# Shaping a nanobody interface with ribosomal protein bL21

The target is the bacterial large ribosomal subunit protein bL21.

Target sequence: MYAVLKTGGKQYKVAEGDVIQVEKVEGNVGDTVTLDQVLLVGADEDIQVGSPLVSGSAVTAEIVEQFKDKKILVFKKRRRKNYRRKNGHRQMVTRLKITGISK

Starting nanobody, numbered sequentially rather than by an antibody scheme: EVQLVESGGGLVQPGGSLRLSCAASGRFSSDHIMAWYRQAPGKGRELVAGIIIFGIPLYADSVKGRFTISRDNAKNTLYLQMNSLRPEDTAVYYCAAGSEDIVLGEVYTDSGYDYWGQGTLVTVSS

Structure prediction before any mutation:
Amino acid sequence: MYAVLKTGGKQYKVAEGDVIQVEKVEGNVGDTVTLDQVLLVGADEDIQVGSPLVSGSAVTAEIVEQFKDKKILVFKKRRRKNYRRKNGHRQMVTRLKITGISK
Amino acid sequence: EVQLVESGGGLVQPGGSLRLSCAASGRFSSDHIMAWYRQAPGKGRELVAGIIIFGIPLYADSVKGRFTISRDNAKNTLYLQMNSLRPEDTAVYYCAAGSEDIVLGEVYTDSGYDYWGQGTLVTVSS
């Protein structure tokens, strides 16, 4: 069984036990969160597509990490005089472990 | 901008097989959803099969087990393998594409697709 969910403006295909990284979701590590923007639920032959959401469906997940994603803007593989290194833009991200999919 | 060109239509006897191709050109990527629609004379256009986000295939009930949709992203080509054809499969078959930002429920209506091909005729007759 899998679901397609939407969070943070992006879509994810998930199954129980999957680990995904999403745009920040409020909560502490160890908290259970519910992702209710479920667009599709599928089991092999049986696919339920939402209009726009699959009614009564939810995905449960555990927060396993809260962190800033590191982006490094690399101006060289070569050294340069007076070259200054700058870090890229860091994004707030949440790592989630999918614990269940309900229909 | 995306252009779609269908090919592979023709006349076939009942029980026969055809493979339709839809070549996509322009700014096309695996992020587009794609589908085959068909329209029989005097009838509305109906979904036959689609490939939506994450490569998930969808089929109309009338074609499940007989038709197979597939997509070759390297060639930007959508295929429809049609087996065990019946006279009621006679129609003009259209390739359609839409962006991944489509609400998935619109996959079943032709309003969810931004780009359409010109169609290829499939006739299933003795």

Every structure and every statement about binding here comes from computational prediction, not from measurement.

## The CDR loops and the target's strands

The first mutant, H32Y with G105S, is predicted to bind about as well as the starting nanobody, which remains the working design. Position 32 in CDR1 makes no lasting contact as either residue. In CDR3, G105 forms a backbone-to-backbone hydrogen bond with target G50, whereas serine rests against target S51, so one interaction may simply replace another.

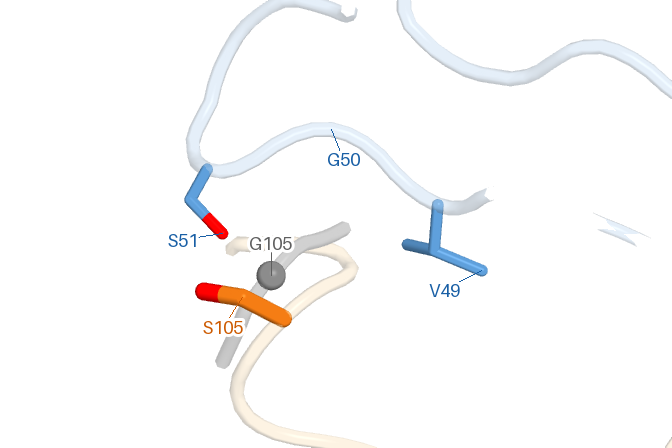
G105S beside target V49, G50 and S51, with the old side chain in gray, the new one in orange and target residues in blue. Throughout, dashed lines are the polar contacts of just the one model drawn; the description keeps to bonds found in a majority of the models.

Under I52G and L104K, predicted affinity falls sharply. In the working design, I52 of CDR2 grazes target L40 and L104 of CDR3 lies against target L39; the mutant cannot be placed reliably. Removing one nonpolar side chain and putting a charge on another probably suits these leucines poorly, although the two effects cannot be separated.

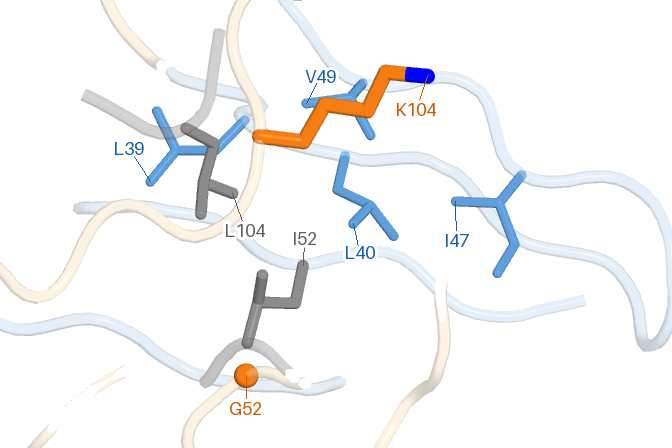
L104K and I52G laid onto the earlier design's pose, with target L39, L40, I47 and V49.

For the I53T and F54W mutant, we would expect binding to be far weaker than the working design's. Before these CDR2 edits, I53 meets target Q11 and F54 lies across target V4, Q11, Y12 and K13. Afterwards no dependable complex emerges. The larger indole may not fit this strand surface, or threonine may supply too little nonpolar bulk.

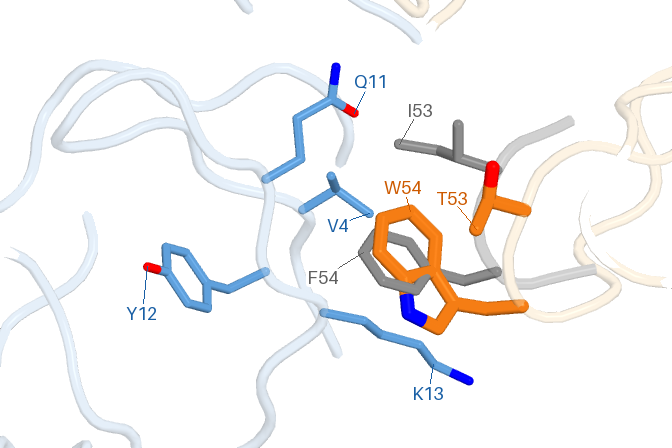
F54W and I53T with target V4, Q11, Y12 and K13.

The model suggests that V103W with Y108R leaves affinity about where it was. Valine at CDR3 position 103 contacts target P52, and tryptophan extends this to target K6 and L39. Meanwhile, Y108's packing against target V49 dwindles to a glancing touch from arginine. A gain may offset a loss, or neither contact may matter much.

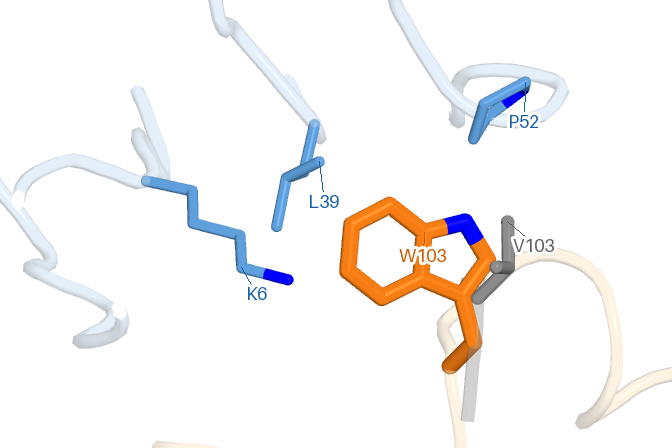
V103W with target K6, L39 and P52.

Predicted affinity after F54N, I56R, V103Y and G105D stands far below that of the working design. The original residues supply the aromatic contact around target Y12, packing against target Y2, L40 and P52, and the hydrogen bond to target G50. The mutant has no well-defined binding mode, plausibly because polar and charged groups are costly to bury against a largely nonpolar surface.

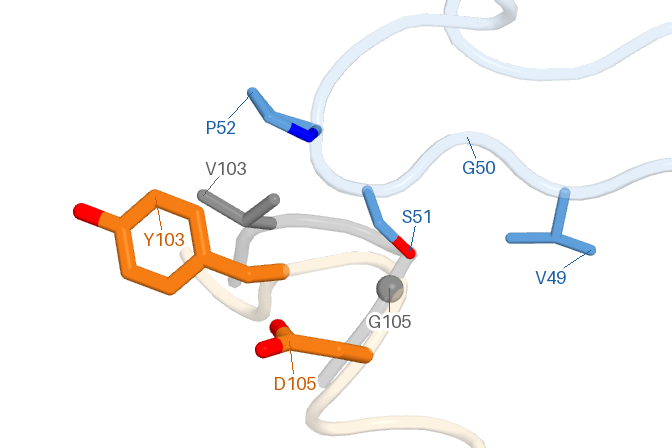
V103Y and G105D laid onto the earlier design's pose, with target V49, G50, S51 and P52.

The affinity of the V103L and Y108T mutant is estimated to be close to that of the working design. The binder's contacts from V103 to target P52 and from Y108 to target V49 both lapse, and neither new residue finds a steady partner. These contacts therefore appear dispensable in this background.

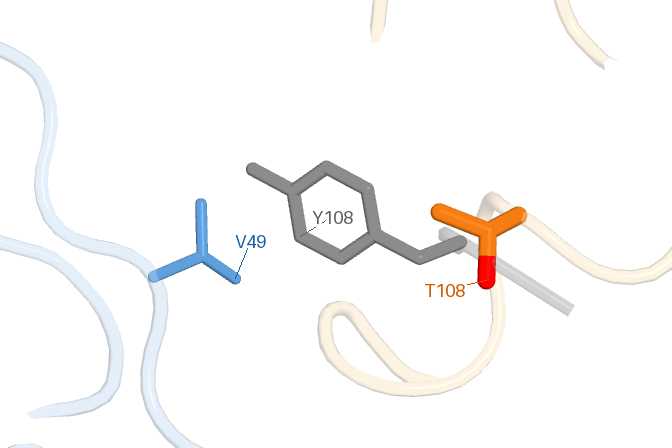
Y108T with target V49.

The mutant carrying I52D, I56E, E100D and L104R is expected to bind far less avidly than the working design. Binder I52, I56 and L104 originally face target Y2, L39 and L40, while E100 has no stable partner. No trustworthy arrangement is found after the edits. Charges facing this hydrophobic patch are a likelier cause than the conservative change at position 100.

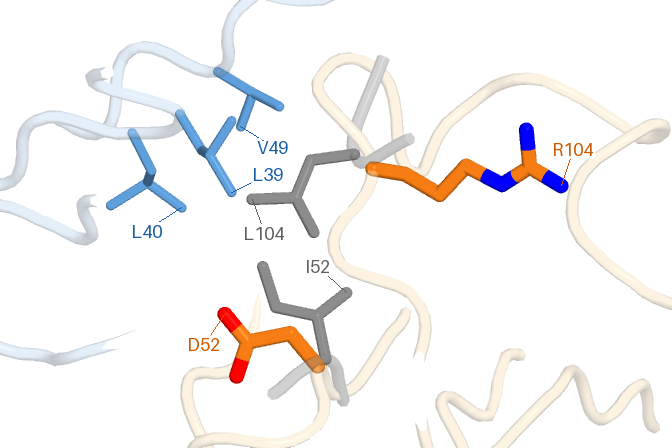
L104R and I52D laid onto the earlier design's pose, with target L39, L40 and V49.

Under F54V and L104G, computed affinity drops steeply. Valine lacks the reach of the ring that spans target V4 and Q11 through K13, and glycine has no side chain to offer target L39. The mutant's position on the target becomes uncertain, suggesting that lost packing can be damaging even when no charge is introduced.

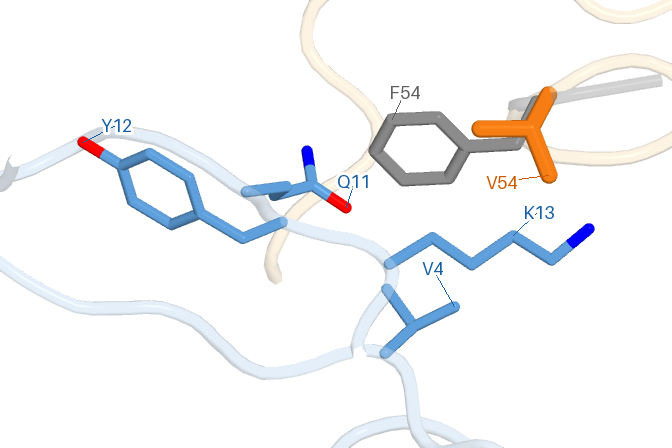
F54V laid onto the earlier design's pose, with target V4, Q11, Y12 and K13.

For the I33L mutant, we would expect binding on par with the working design's. This CDR1 position has no persistent contact with the target before or after, so an exchange between isomers presumably changes little. The edit is not carried forward.

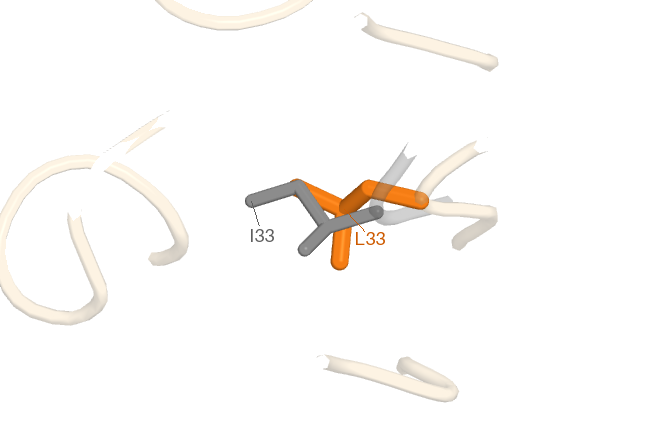
I33L, with no target residue near enough to be drawn.

The model suggests that I53L, F54Y, L58I and L104Y together leave affinity much lower than before. The original side chains meet target Q11, the patch around Y12, the I47 and V49 pair, and L39, respectively; the mutant yields no reliable complex. Since each edit preserves substantial nonpolar surface, shape may matter as well as hydrophobicity.

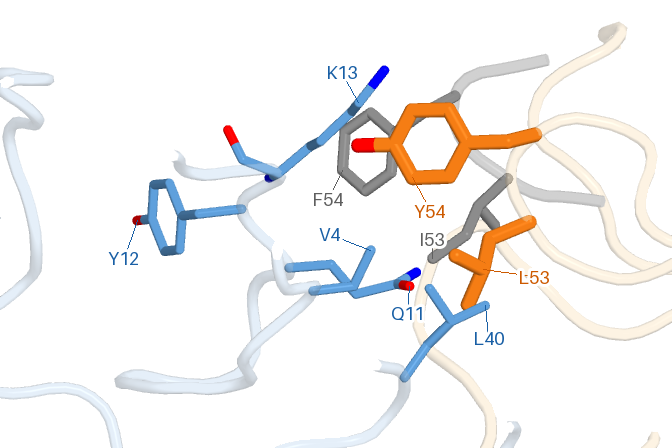
F54Y and I53L with target V4, Q11, Y12, K13 and L40.

Modelled affinity after L58S and G105L stands far below that of the working design. Binder L58 had covered target I47 and V49, and G105 had bonded to the backbone of target G50. The mutant's contacts cannot be assigned with confidence. Serine may leave the nonpolar pair uncovered, while leucine may crowd a close approach between backbones.

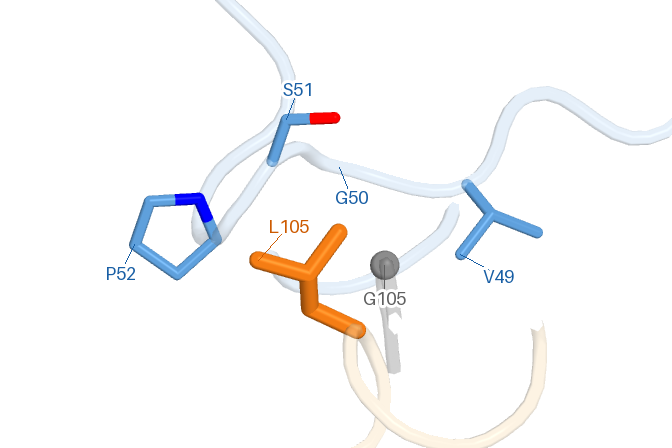
G105L with target V49, G50, S51 and P52.

## The target's G50 to P52 loop and the interface rim

With V103E, G105S, G112A and Y113W, all in CDR3, affinity is estimated to be higher than that of the working design. Position 103 gives up its contact with target P52, and position 105 exchanges its hydrogen bond for light contact along target V49 to P52. Positions 112 and 113 have no steady contact either way. The contacts do not explain the gain. This mutant becomes the working design.

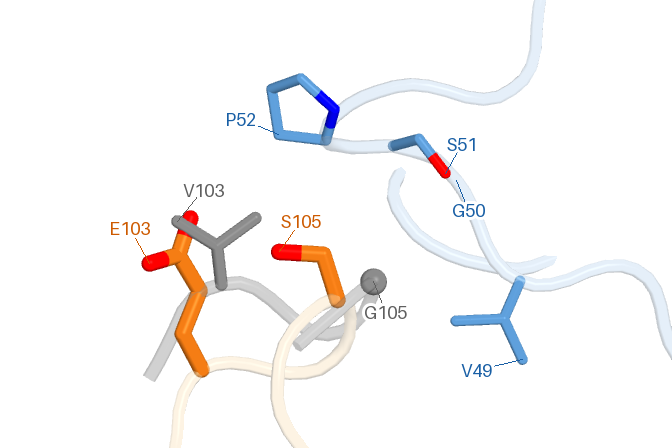
G105S and V103E with target V49, G50, S51 and P52.

The P57K and S111A mutant is predicted to bind more avidly than this new working design. Position 57 in CDR2 only brushes target I47 as either residue, and position 111 in CDR3 remains without a partner. Elsewhere, binder S105 settles against target P52, which suggests an indirect effect on loop conformation. Both edits join the working design.

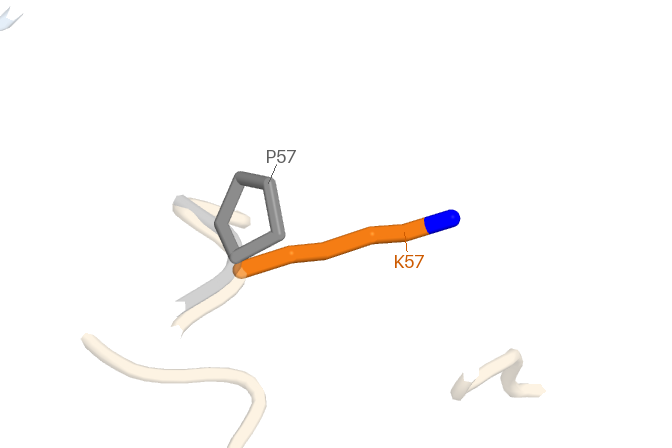
P57K, with no target residue near enough to be drawn.

## Around target V4, Q11, L39 and L40

Under E100T and L104Y, predicted affinity goes down. In the current working design, L104 contacts target V4, L39 and L40. Tyrosine keeps these, reaches target V49 and hydrogen bonds to target Q11. However, threonine loses E100's faint touch on Q11, and binder S105 shifts from target P52 to S51. The larger ring may displace the loop; in any case, added contacts do not guarantee a better design.

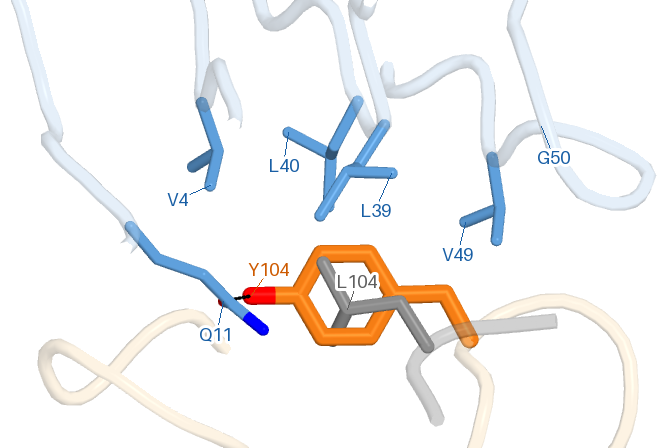
L104Y with target V4, Q11, L39, L40, V49 and G50.

For the mutant combining F54Y, L104G, S105R and Y108W, we would expect far weaker binding than the working design's. The edits alter residues that rest on the patch around target Y12, on target V4, L39 and L40, on P52 and on V49. No convincing placement survives, perhaps because CDR2 and CDR3 are disturbed at once.

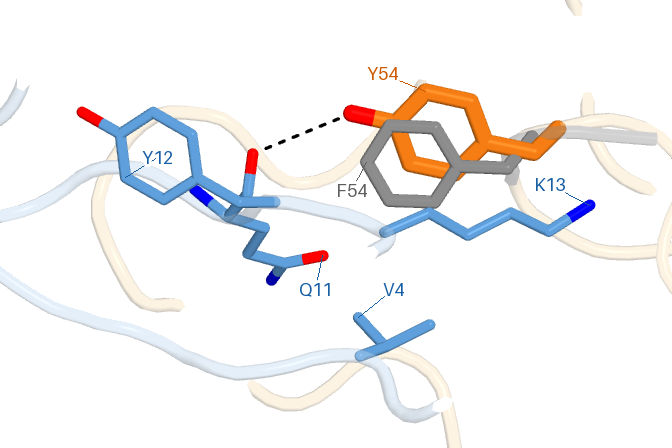
F54Y with target V4, Q11, Y12 and K13.

The model suggests that S105G with Y108T leaves affinity lower than before. Where serine sat against target P52, glycine only skims G50 and P52, and threonine loses the tyrosine's contact with target V49. A new contact between binder E103 and target K6 does not compensate. Because Y108T was tolerated earlier, the loss of serine is a plausible cause, though the background differs.

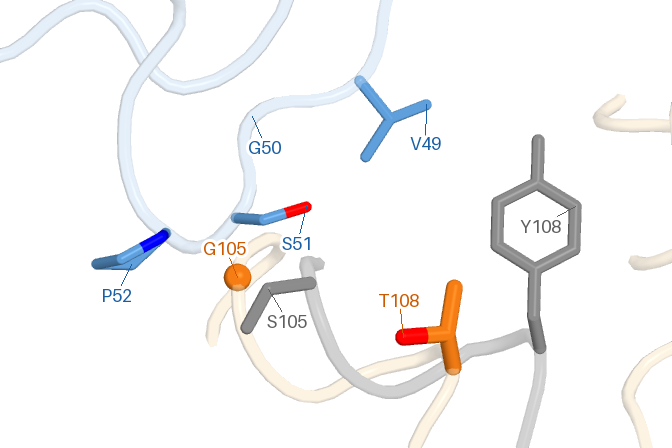
S105G and Y108T with target V49, G50, S51 and P52.

Computed affinity after I53S and I56M stands far below that of the working design. Binder I53 had leaned on target Q11, and I56 on target Y2 and L40, but the mutant cannot be positioned with any certainty. Small, polar serine and flexible methionine may be poor substitutes for branched side chains against these strands.

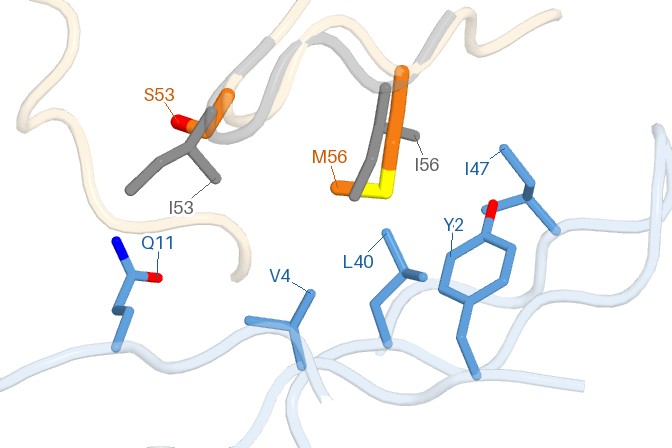
I56M and I53S with target Y2, V4, Q11, L40 and I47.

The affinity of the F54T and S105R mutant is estimated to be much lower than that of the working design. Threonine removes the ring spanning target V4 and Q11 through K13, and arginine puts a long, charged group where serine met target P52. The bound arrangement is unresolved, and either edit could be responsible.

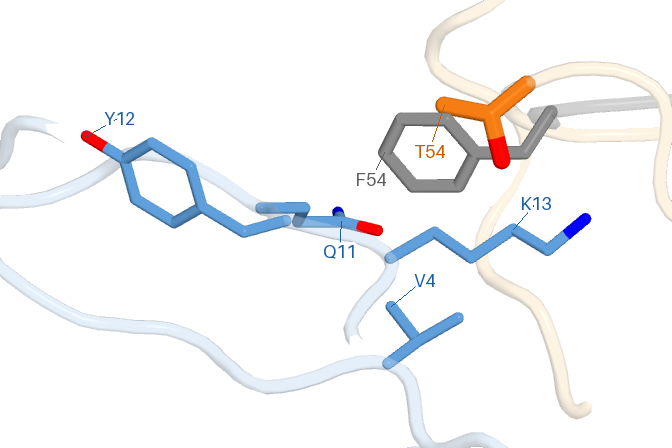
F54T with target V4, Q11, Y12 and K13.

The L104P mutant is predicted to bind far more avidly than the working design. Proline retains leucine's contacts with target L39 and L40 but not V4. Elsewhere, binder D101 gains a backbone hydrogen bond to target Q11, E103 comes against target L39, and Y108 leaves target V49. Proline restricts the backbone while remaining nonpolar, so it may hold CDR3 in a more complementary shape. The gain belongs to this single edit, which is kept.

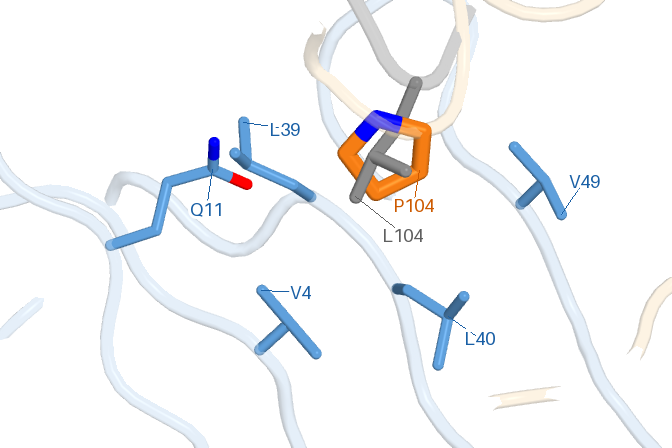
L104P with target V4, Q11, L39, L40 and V49.

## The interface as a whole

The best design overall carries P57K, V103E, L104P, G105S, S111A, G112A and Y113W. It is predicted to bind far better than the starting nanobody, and its interface is modelled with confidence.

Final sequence: EVQLVESGGGLVQPGGSLRLSCAASGRFSSDHIMAWYRQAPGKGRELVAGIIIFGIKLYADSVKGRFTISRDNAKNTLYLQMNSLRPEDTAVYYCAAGSEDIEPSEVYTDAAWDYWGQGTLVTVSS

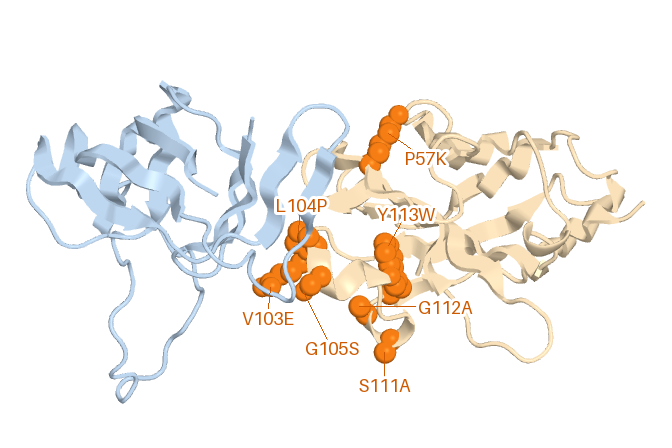
The final complex, with the target in pale blue, the binder in pale orange and side chains that differ from the start as orange spheres.

The predictions favor a hydrophobic CDR2 laid against the target's strands: I53 on target Q11, F54 across V4 and Q11 through K13, I56 on Y2 and L40, and L58 on I47 and V49. Every mutant altering this set fares far worse, even with conservative replacements. None changes one residue alone, so the evidence supports keeping the phenyl ring and the branched aliphatic side chains as a group.

In CDR3, the predictions favor proline at 104 against target L39 and L40, and a small serine at 105 beside target P52. In the final model, binder D101 makes a backbone hydrogen bond to target Q11, while E103 lies against target K6 and L39 and forms a salt bridge with K6. Positions 103 and 108 nevertheless tolerate several substitutions. The changes to avoid, judging from combined edits, are charges facing the target's Y2, L39 and L40 patch, glycine or a bulky ring at 104, large or charged side chains at 105, and any loss of the nonpolar CDR2 surface.